The target was MsrB from Pseudomonadota, a peptide methionine sulfoxide reductase that repairs oxidized methionine in proteins. Its site combined strands, loops and a short helical stretch, with acidic side chains lying beside small hydrophobic patches.

Target sequence: MPRKIEKTDAEWREMLDPEQHRVARLKGTEAPYTGAYWNVWDAGQYHCLCCGAELFDASAKFDAGCGWPSFSAPAVAENVEEIEDFSHGMYRIEVVCQHCGAHLGHVFDDGPAPTGQRYCINSASIKLDKK

Starting sequence of the 75-residue minibinder: QSLRQQVFERSKLIRRIIITIKDKEKAAEVAAIKEEISARFEARYGGRNIDAEEVMRAQLAALDELLARIDAVLQ

Co-folded model of the target and the binder:
């Protein structure tokens, strides 16, 4: 399935540091409380680290107490894709960048009102552009 | 389309609808409905195998109830 942005794994590997590549391209998960954004509350927009698409806004960020940045909604719903994920003996819903396929994290239905949604996102897959 | 896929697609549709609700009072009503339906489902099926056909059909029924009640709020 074509995406708006397609690069080889080698090309992505040259753009990304090893942890960014492991998480964003190989679907790894950063360890909790180790990423850049779990405790950052500055206003601004979070873009896909790989391709620059706008994904989340700081206004939707909340403290889920889980060690990863969490958002109650995407900023641009069309820029995130949801995919069923059966890995690790669990059923989860993976969230990926619609434009380049970067693994972002997962969405859960245990988030705060009004959306009830928790987008649990790896810092390694996003970049904050501060306001 | 398998039962699991139907649950996934229904859930996805509902998530997309909820993030479009701009009226704060309507969003709060929908959130309360979602909490009610989720609590009822969890009370009956919590701890059950989510891949069991009975559980997936109940999950679809809960999602269909939620969608119908969201539509009523947004009218």
């Amino acid at each position: 399935m074509p995406r708006k942005i397609e690069k080889t794994d080698a090309e992505w590997r040259e753009m990304l540091d090893p942890e960014q590549h492991r998480v964003a391209r190989l679907k790894g998960t950063e360890a909790p409380y180790t990423g850049a954004y779990w405790n950052v509350w500055d206003a601004g927009q979070y873009h896909c680290l790989c391709c620059g698409a706008e994904l989340f806004d700081a206004s939707a960020k909340f403290d889920a107490g889980c060690g990863w940045p969490s958002f109650s909604a995407p900023a641009v719903a069309e820029n995130v894709e949801e995919i069923e994920d059966f890995s690790h003996g669990m059923y989860r819903i993976e969230v990926v960048c619609q434009h380049c396929g970067a693994h972002l994290g997962h969405v859960f239905d245990d988030g705060p009102a009004p959306t009830g949604q928790r987008y649990c996102i790896n810092s390694a897959s996003i970049k904050l552009d501060k306001k | 389309q398998s039962l699991r896929q139907q649950v996934f697609e229904r859930s996805k549709l509902i998530r997309r609808i909820i993030i479009t609700i701009k009226d704060k009072e309507k969003a709060a009503e929908v959130a309360a409905i979602k909490e009610e339906i989720s609590a009822r489902f969890e009370a009956r099926y919590g701890g059950r195998n989510i891949d069991a056909e009975e559980v997936m059909r109940a999950q679809l029924a809960a999602l269909d109830e939620l969608l119908a009640r969201i539509d009523a709020v947004l009218q």

The binder's first helix supplied most of the starting interface, with R4 and F8 near the target's E82 to F86 stretch, R15 between target E82 and D109, and R16, I18 and I19 further along. Its second helix faced target D109 and P114. All structures and changes in binding described here came from computation, not experiment. Each design was compared with the parent sequence, meaning the best one up to that point.

Once R15→E was made in the first helix, the predicted interaction with the target was severely undermined. The arginine had formed salt bridges with target E82 and D109, rested against V107 and shared a backbone hydrogen bond with Q117. The variant could not be placed reliably, but an acid between two target acids would probably be repelled.

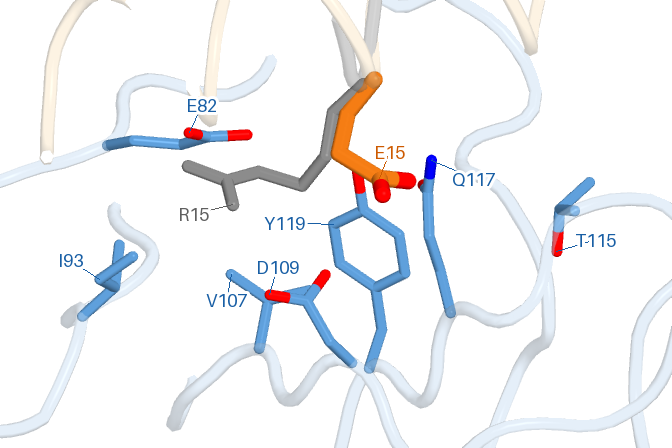
R15→E laid onto the parent pose near E82 and D109, with the old side chain gray, the new one orange and target residues blue. Only one of the repeated predictions is pictured each time, with dashes for its possible hydrogen bonds; the description keeps to bonds found in a majority of the models.

Introduced together, F8→Y and K34→M were predicted to impair binding. Binder F8 had nestled against target E82, I83, E84 and I93, while K34 on the second helix paired with target D109. The binder now adopted another pose, with the tyrosine on target Y91 and the methionine just grazing M90. Either mutation could have contributed.

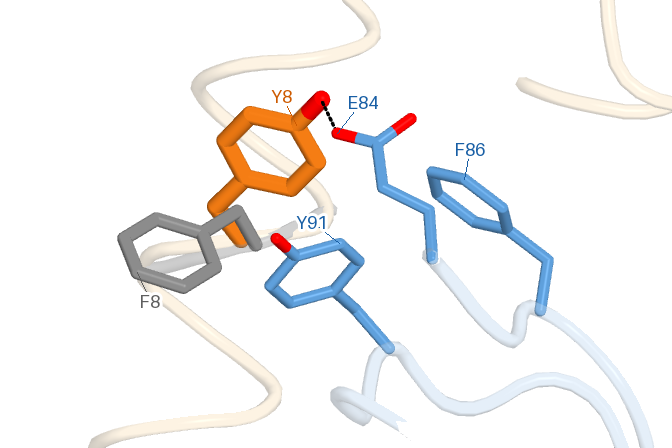
F8→Y near target E84, F86 and Y91, with the old binder laid onto the new pose.

Computed affinity after K34→Q stood far below that of the parent sequence. No dependable pose emerged. Glutamine can donate hydrogen bonds but cannot replace the lysine's salt bridge to target D109, which suggested that positive charge mattered here.

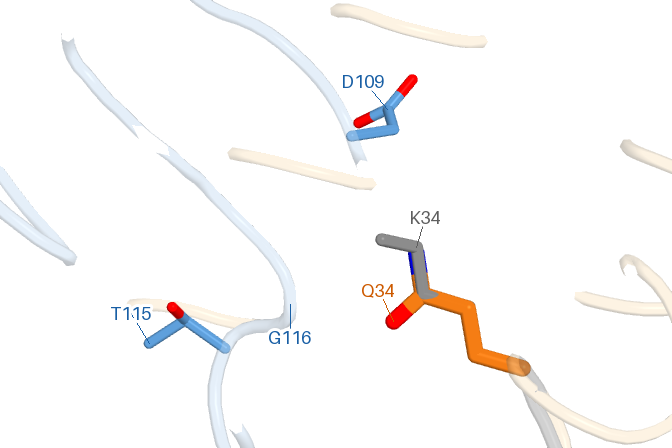
K34→Q laid onto the parent pose beside target D109, T115 and G116.

Per the model, Q5→N with F8→Y lowered affinity sharply. Binder Q5 had made no lasting contact with the target, so suspicion fell on disturbed packing around the F8 ring. The complex was too uncertain to confirm this, and the design did not separate the two mutations.

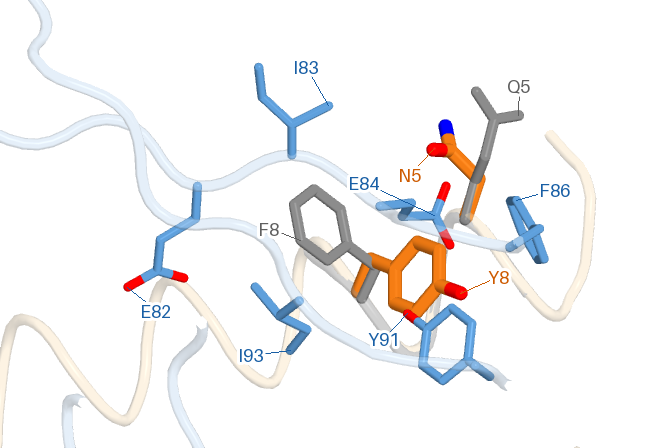
Q5→N and F8→Y laid onto the parent pose near target E82, I83, E84 and I93.

With A28→L in the second helix, the modelled interaction was strengthened. The alanine had no steady partner, whereas the longer leucine just reached target P114, and binder I19 gained contact with target T115. A little more nonpolar contact along this loop may have accounted for the gain. The mutation was carried into the parent sequence.

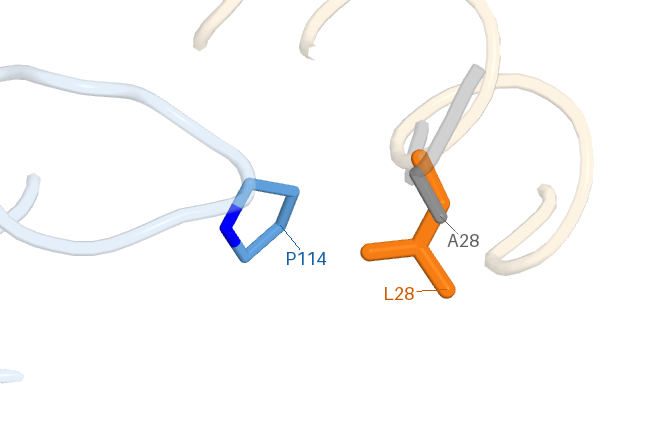
A28→L beside target P114.

When introduced into this binder, K34→R improved predicted binding and was also kept. The local contacts did not explain why: the lysine's salt bridge with target D109 gave way to a glancing contact between the arginine and target G116. Elsewhere, binder R16 gained packing and a salt bridge with target E78, so the benefit may have been indirect.

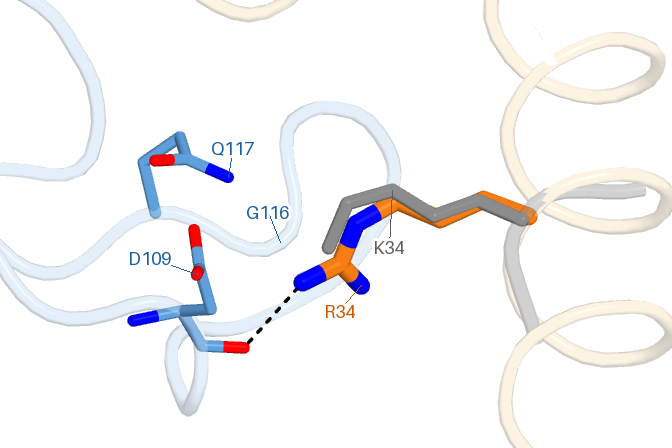
K34→R beside target D109, G116 and Q117.

After F8→I and I19→N, expected affinity fell far below that of the parent sequence. The binder sat differently, with residue 8 against target F86 and Y91 instead of the patch around I93. Binder I19 had covered target A73 and P74, while the asparagine hydrogen-bonded to target D110. Altering two hydrophobic contacts at once plausibly left too little to hold the first helix in place.

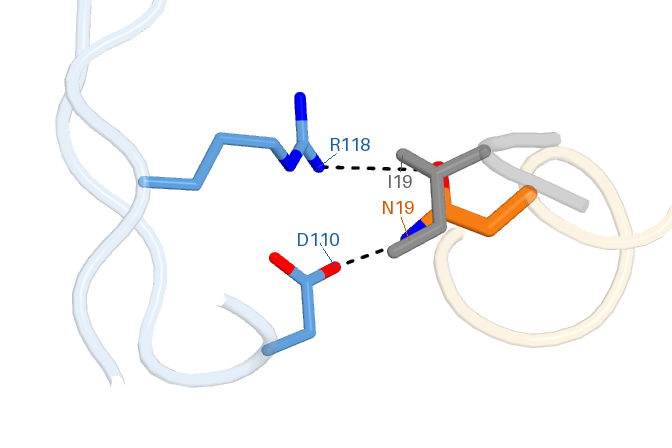
I19→N near target D110 and R118, with the old binder laid onto the new pose.

The model indicated that F8→A with R34→V greatly lowered affinity. It offered no trustworthy arrangement of the complex. Alanine lacked the ring that had covered target E82 to E84 and I93, and valine removed the positive charge near target G116, but the cost could not be divided between them.

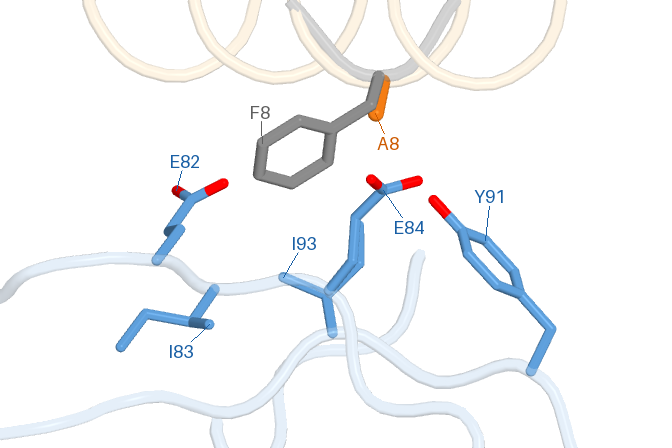
F8→A laid onto the parent pose near target E82, I83, E84 and I93.

Once R15→D was made, the computed interaction was much weaker. The arginine's salt bridges to target E82 and D109 disappeared, and the aspartate lay against target F108 in a changed pose. As with glutamate, a negative charge appeared ill suited to this acidic part of the site.

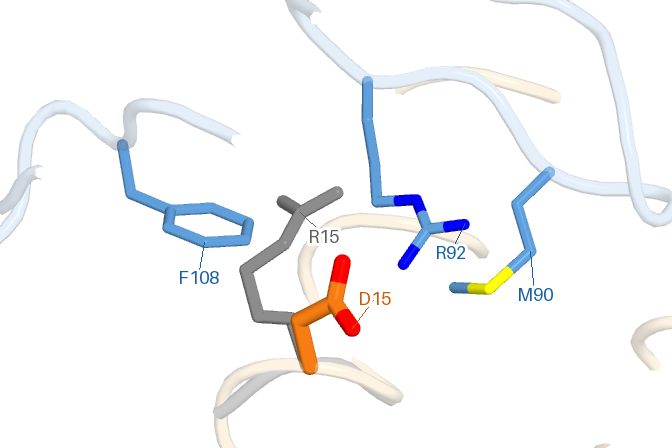
R15→D near target M90, R92 and F108, with the old binder laid onto the new pose.

Placed at the same position, R15→L heavily impaired predicted binding. The binder again shifted, and the leucine met target M90, R92 and F108 in place of E82, V107, D109 and Q117. Since a neutral side chain also fared badly, repulsion alone seemed an insufficient explanation. All three replacements had given up the arginine's positive charge and reach.

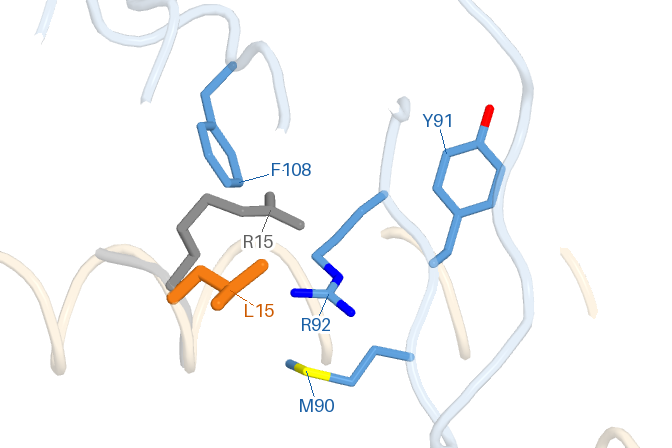
R15→L near target M90, R92 and F108, with the old binder laid onto the new pose.

Modelled affinity after K12→R and R34→Y stood far below that of the parent sequence. Binder K12 had leaned on target E82 and R34 had brushed target G116, but the new side chains could not be located with confidence. Losing the charge at position 34 fitted the earlier results, although a cost from K12→R could not be excluded.

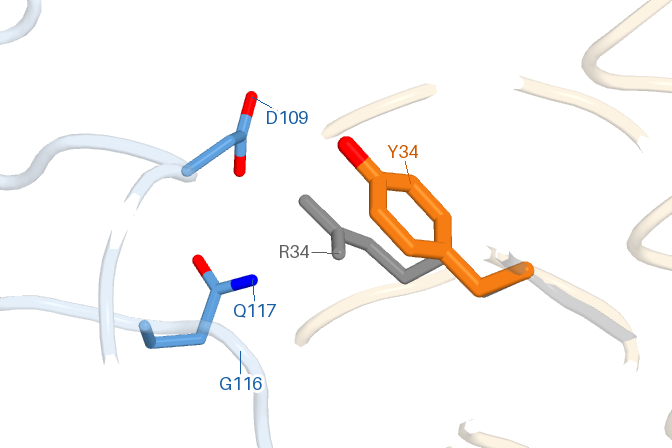
R34→Y laid onto the parent pose beside target D109, G116 and Q117.

According to the model, F8→Y with I19→K reduced affinity by a wide margin. No reliable pose was found. Both mutations added polarity at packing contacts, a hydroxyl on the ring facing target I93 and a charge where isoleucine had met target A73 and P74. Either might have been poorly accommodated.

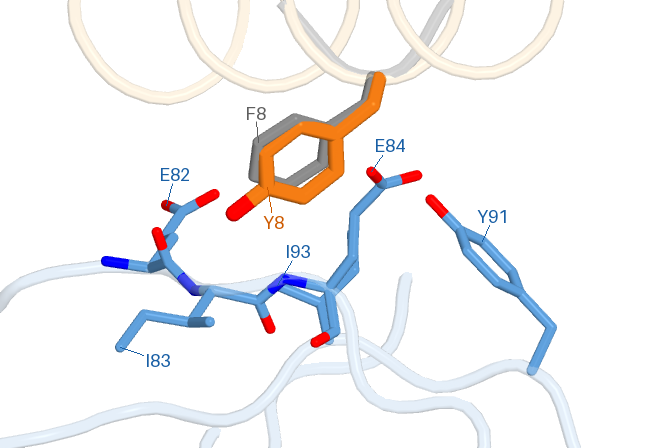
F8→Y, from the design with I19→K, laid onto the parent pose near target E82, E84 and I93.

When F8→Y was made alone, the predicted interaction was badly undermined. The phenylalanine's fit against target E82, I83, E84 and I93 gave way to an uncertain placement. One added hydroxyl was therefore enough, perhaps because it crowded the patch or was buried without a hydrogen-bond partner. It may also have contributed to the losses in the paired designs containing it.

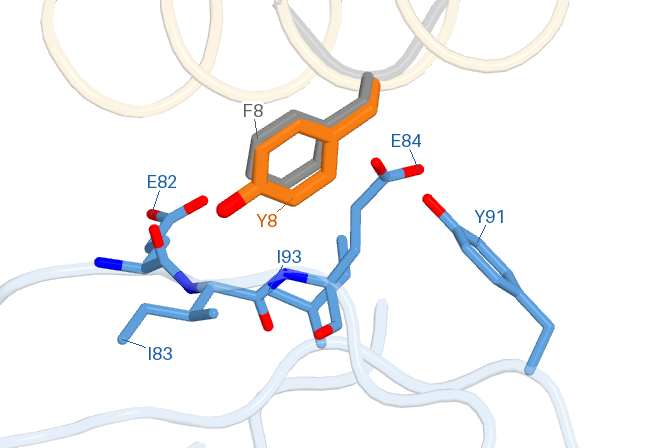
F8→Y alone, laid onto the parent pose near target E82, E84 and I93.

Introducing R34→K and E42→K impaired computed binding. The restored lysine paired with target D109 and binder I50 gained contact with target Y91, while position 42 had no steady target contact before or after. However, salt bridges from binder R4 to target E84 and from binder R16 to target E78 were lost. This agreed with the earlier preference for arginine at 34, though E42→K may have played a part.

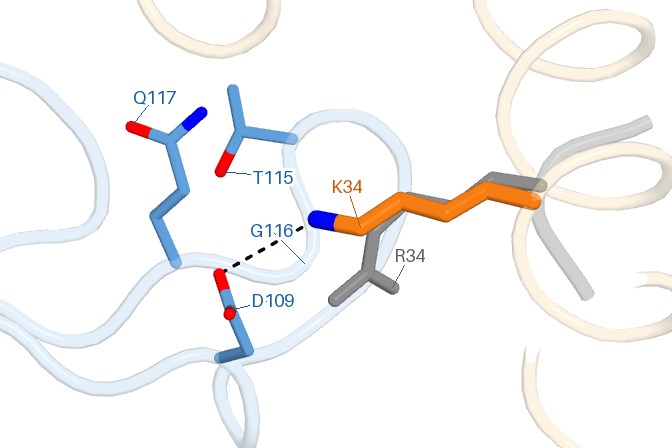
R34→K beside target D109, T115, G116 and Q117.

Predicted affinity after S38→K and A72→R stood above that of the parent sequence, and both mutations were carried forward. The serine had made no consistent contact, whereas the lysine reached from the second helix to hydrogen-bond with the backbone of target D109. Position 72, on the third helix, did not engage the target in either form. The new bond was the likelier cause, but neither mutation was tested alone.

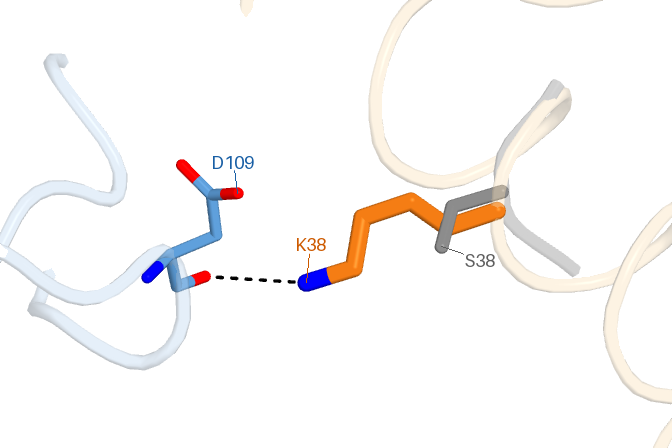
S38→K beside target D109.

Per the model, K12→F lowered affinity. The phenylalanine lay against target E82 as the lysine had, but binder F8, one helical turn away, lost its contact with target I83. The bulky ring may have nudged its neighbour, and it also removed a positive charge beside an acid.

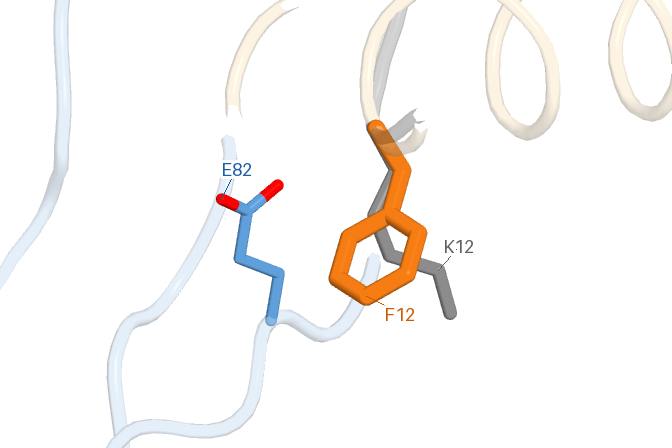
K12→F beside target E82.

The best design overall carried A28→L, K34→R, S38→K and A72→R. It ranked far above the start in predicted binding, and its interface was modelled with confidence.

Final sequence: QSLRQQVFERSKLIRRIIITIKDKEKALEVAAIREEIKARFEARYGGRNIDAEEVMRAQLAALDELLARIDRVLQ

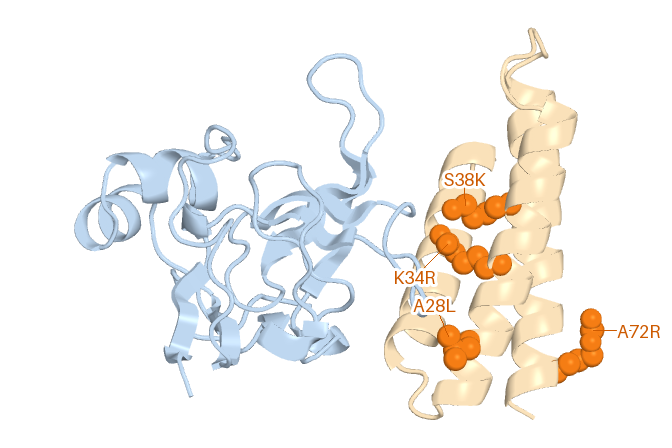
The final complex, with the target pale blue, the binder pale orange and side chains that differ from the start as orange spheres.

The predictions favored a first helix anchored by phenylalanine at 8, against target E82 to E84 and I93, and arginine at 15, bridging target E82 and D109. Around them, binder R4 paired with target E84, and lysine was preferred to phenylalanine at 12. Binder I18 covered target T115 and binder I19 covered target A73 and P74, although the need for a hydrophobic residue at 19 was tested only in paired mutations.

On the second helix, the predictions favored leucine at 28, joining A27 and A31 around target P114, and long basic side chains facing target D109. In the final model, binder R34 formed a salt bridge with that aspartate, and both R34 and K38 hydrogen-bonded to its backbone. The changes to avoid were tyrosine at 8, acids or leucine at 15 and loss of the positive charge at 34, along with, less certainly, smaller side chains at 8 and polar ones at 19.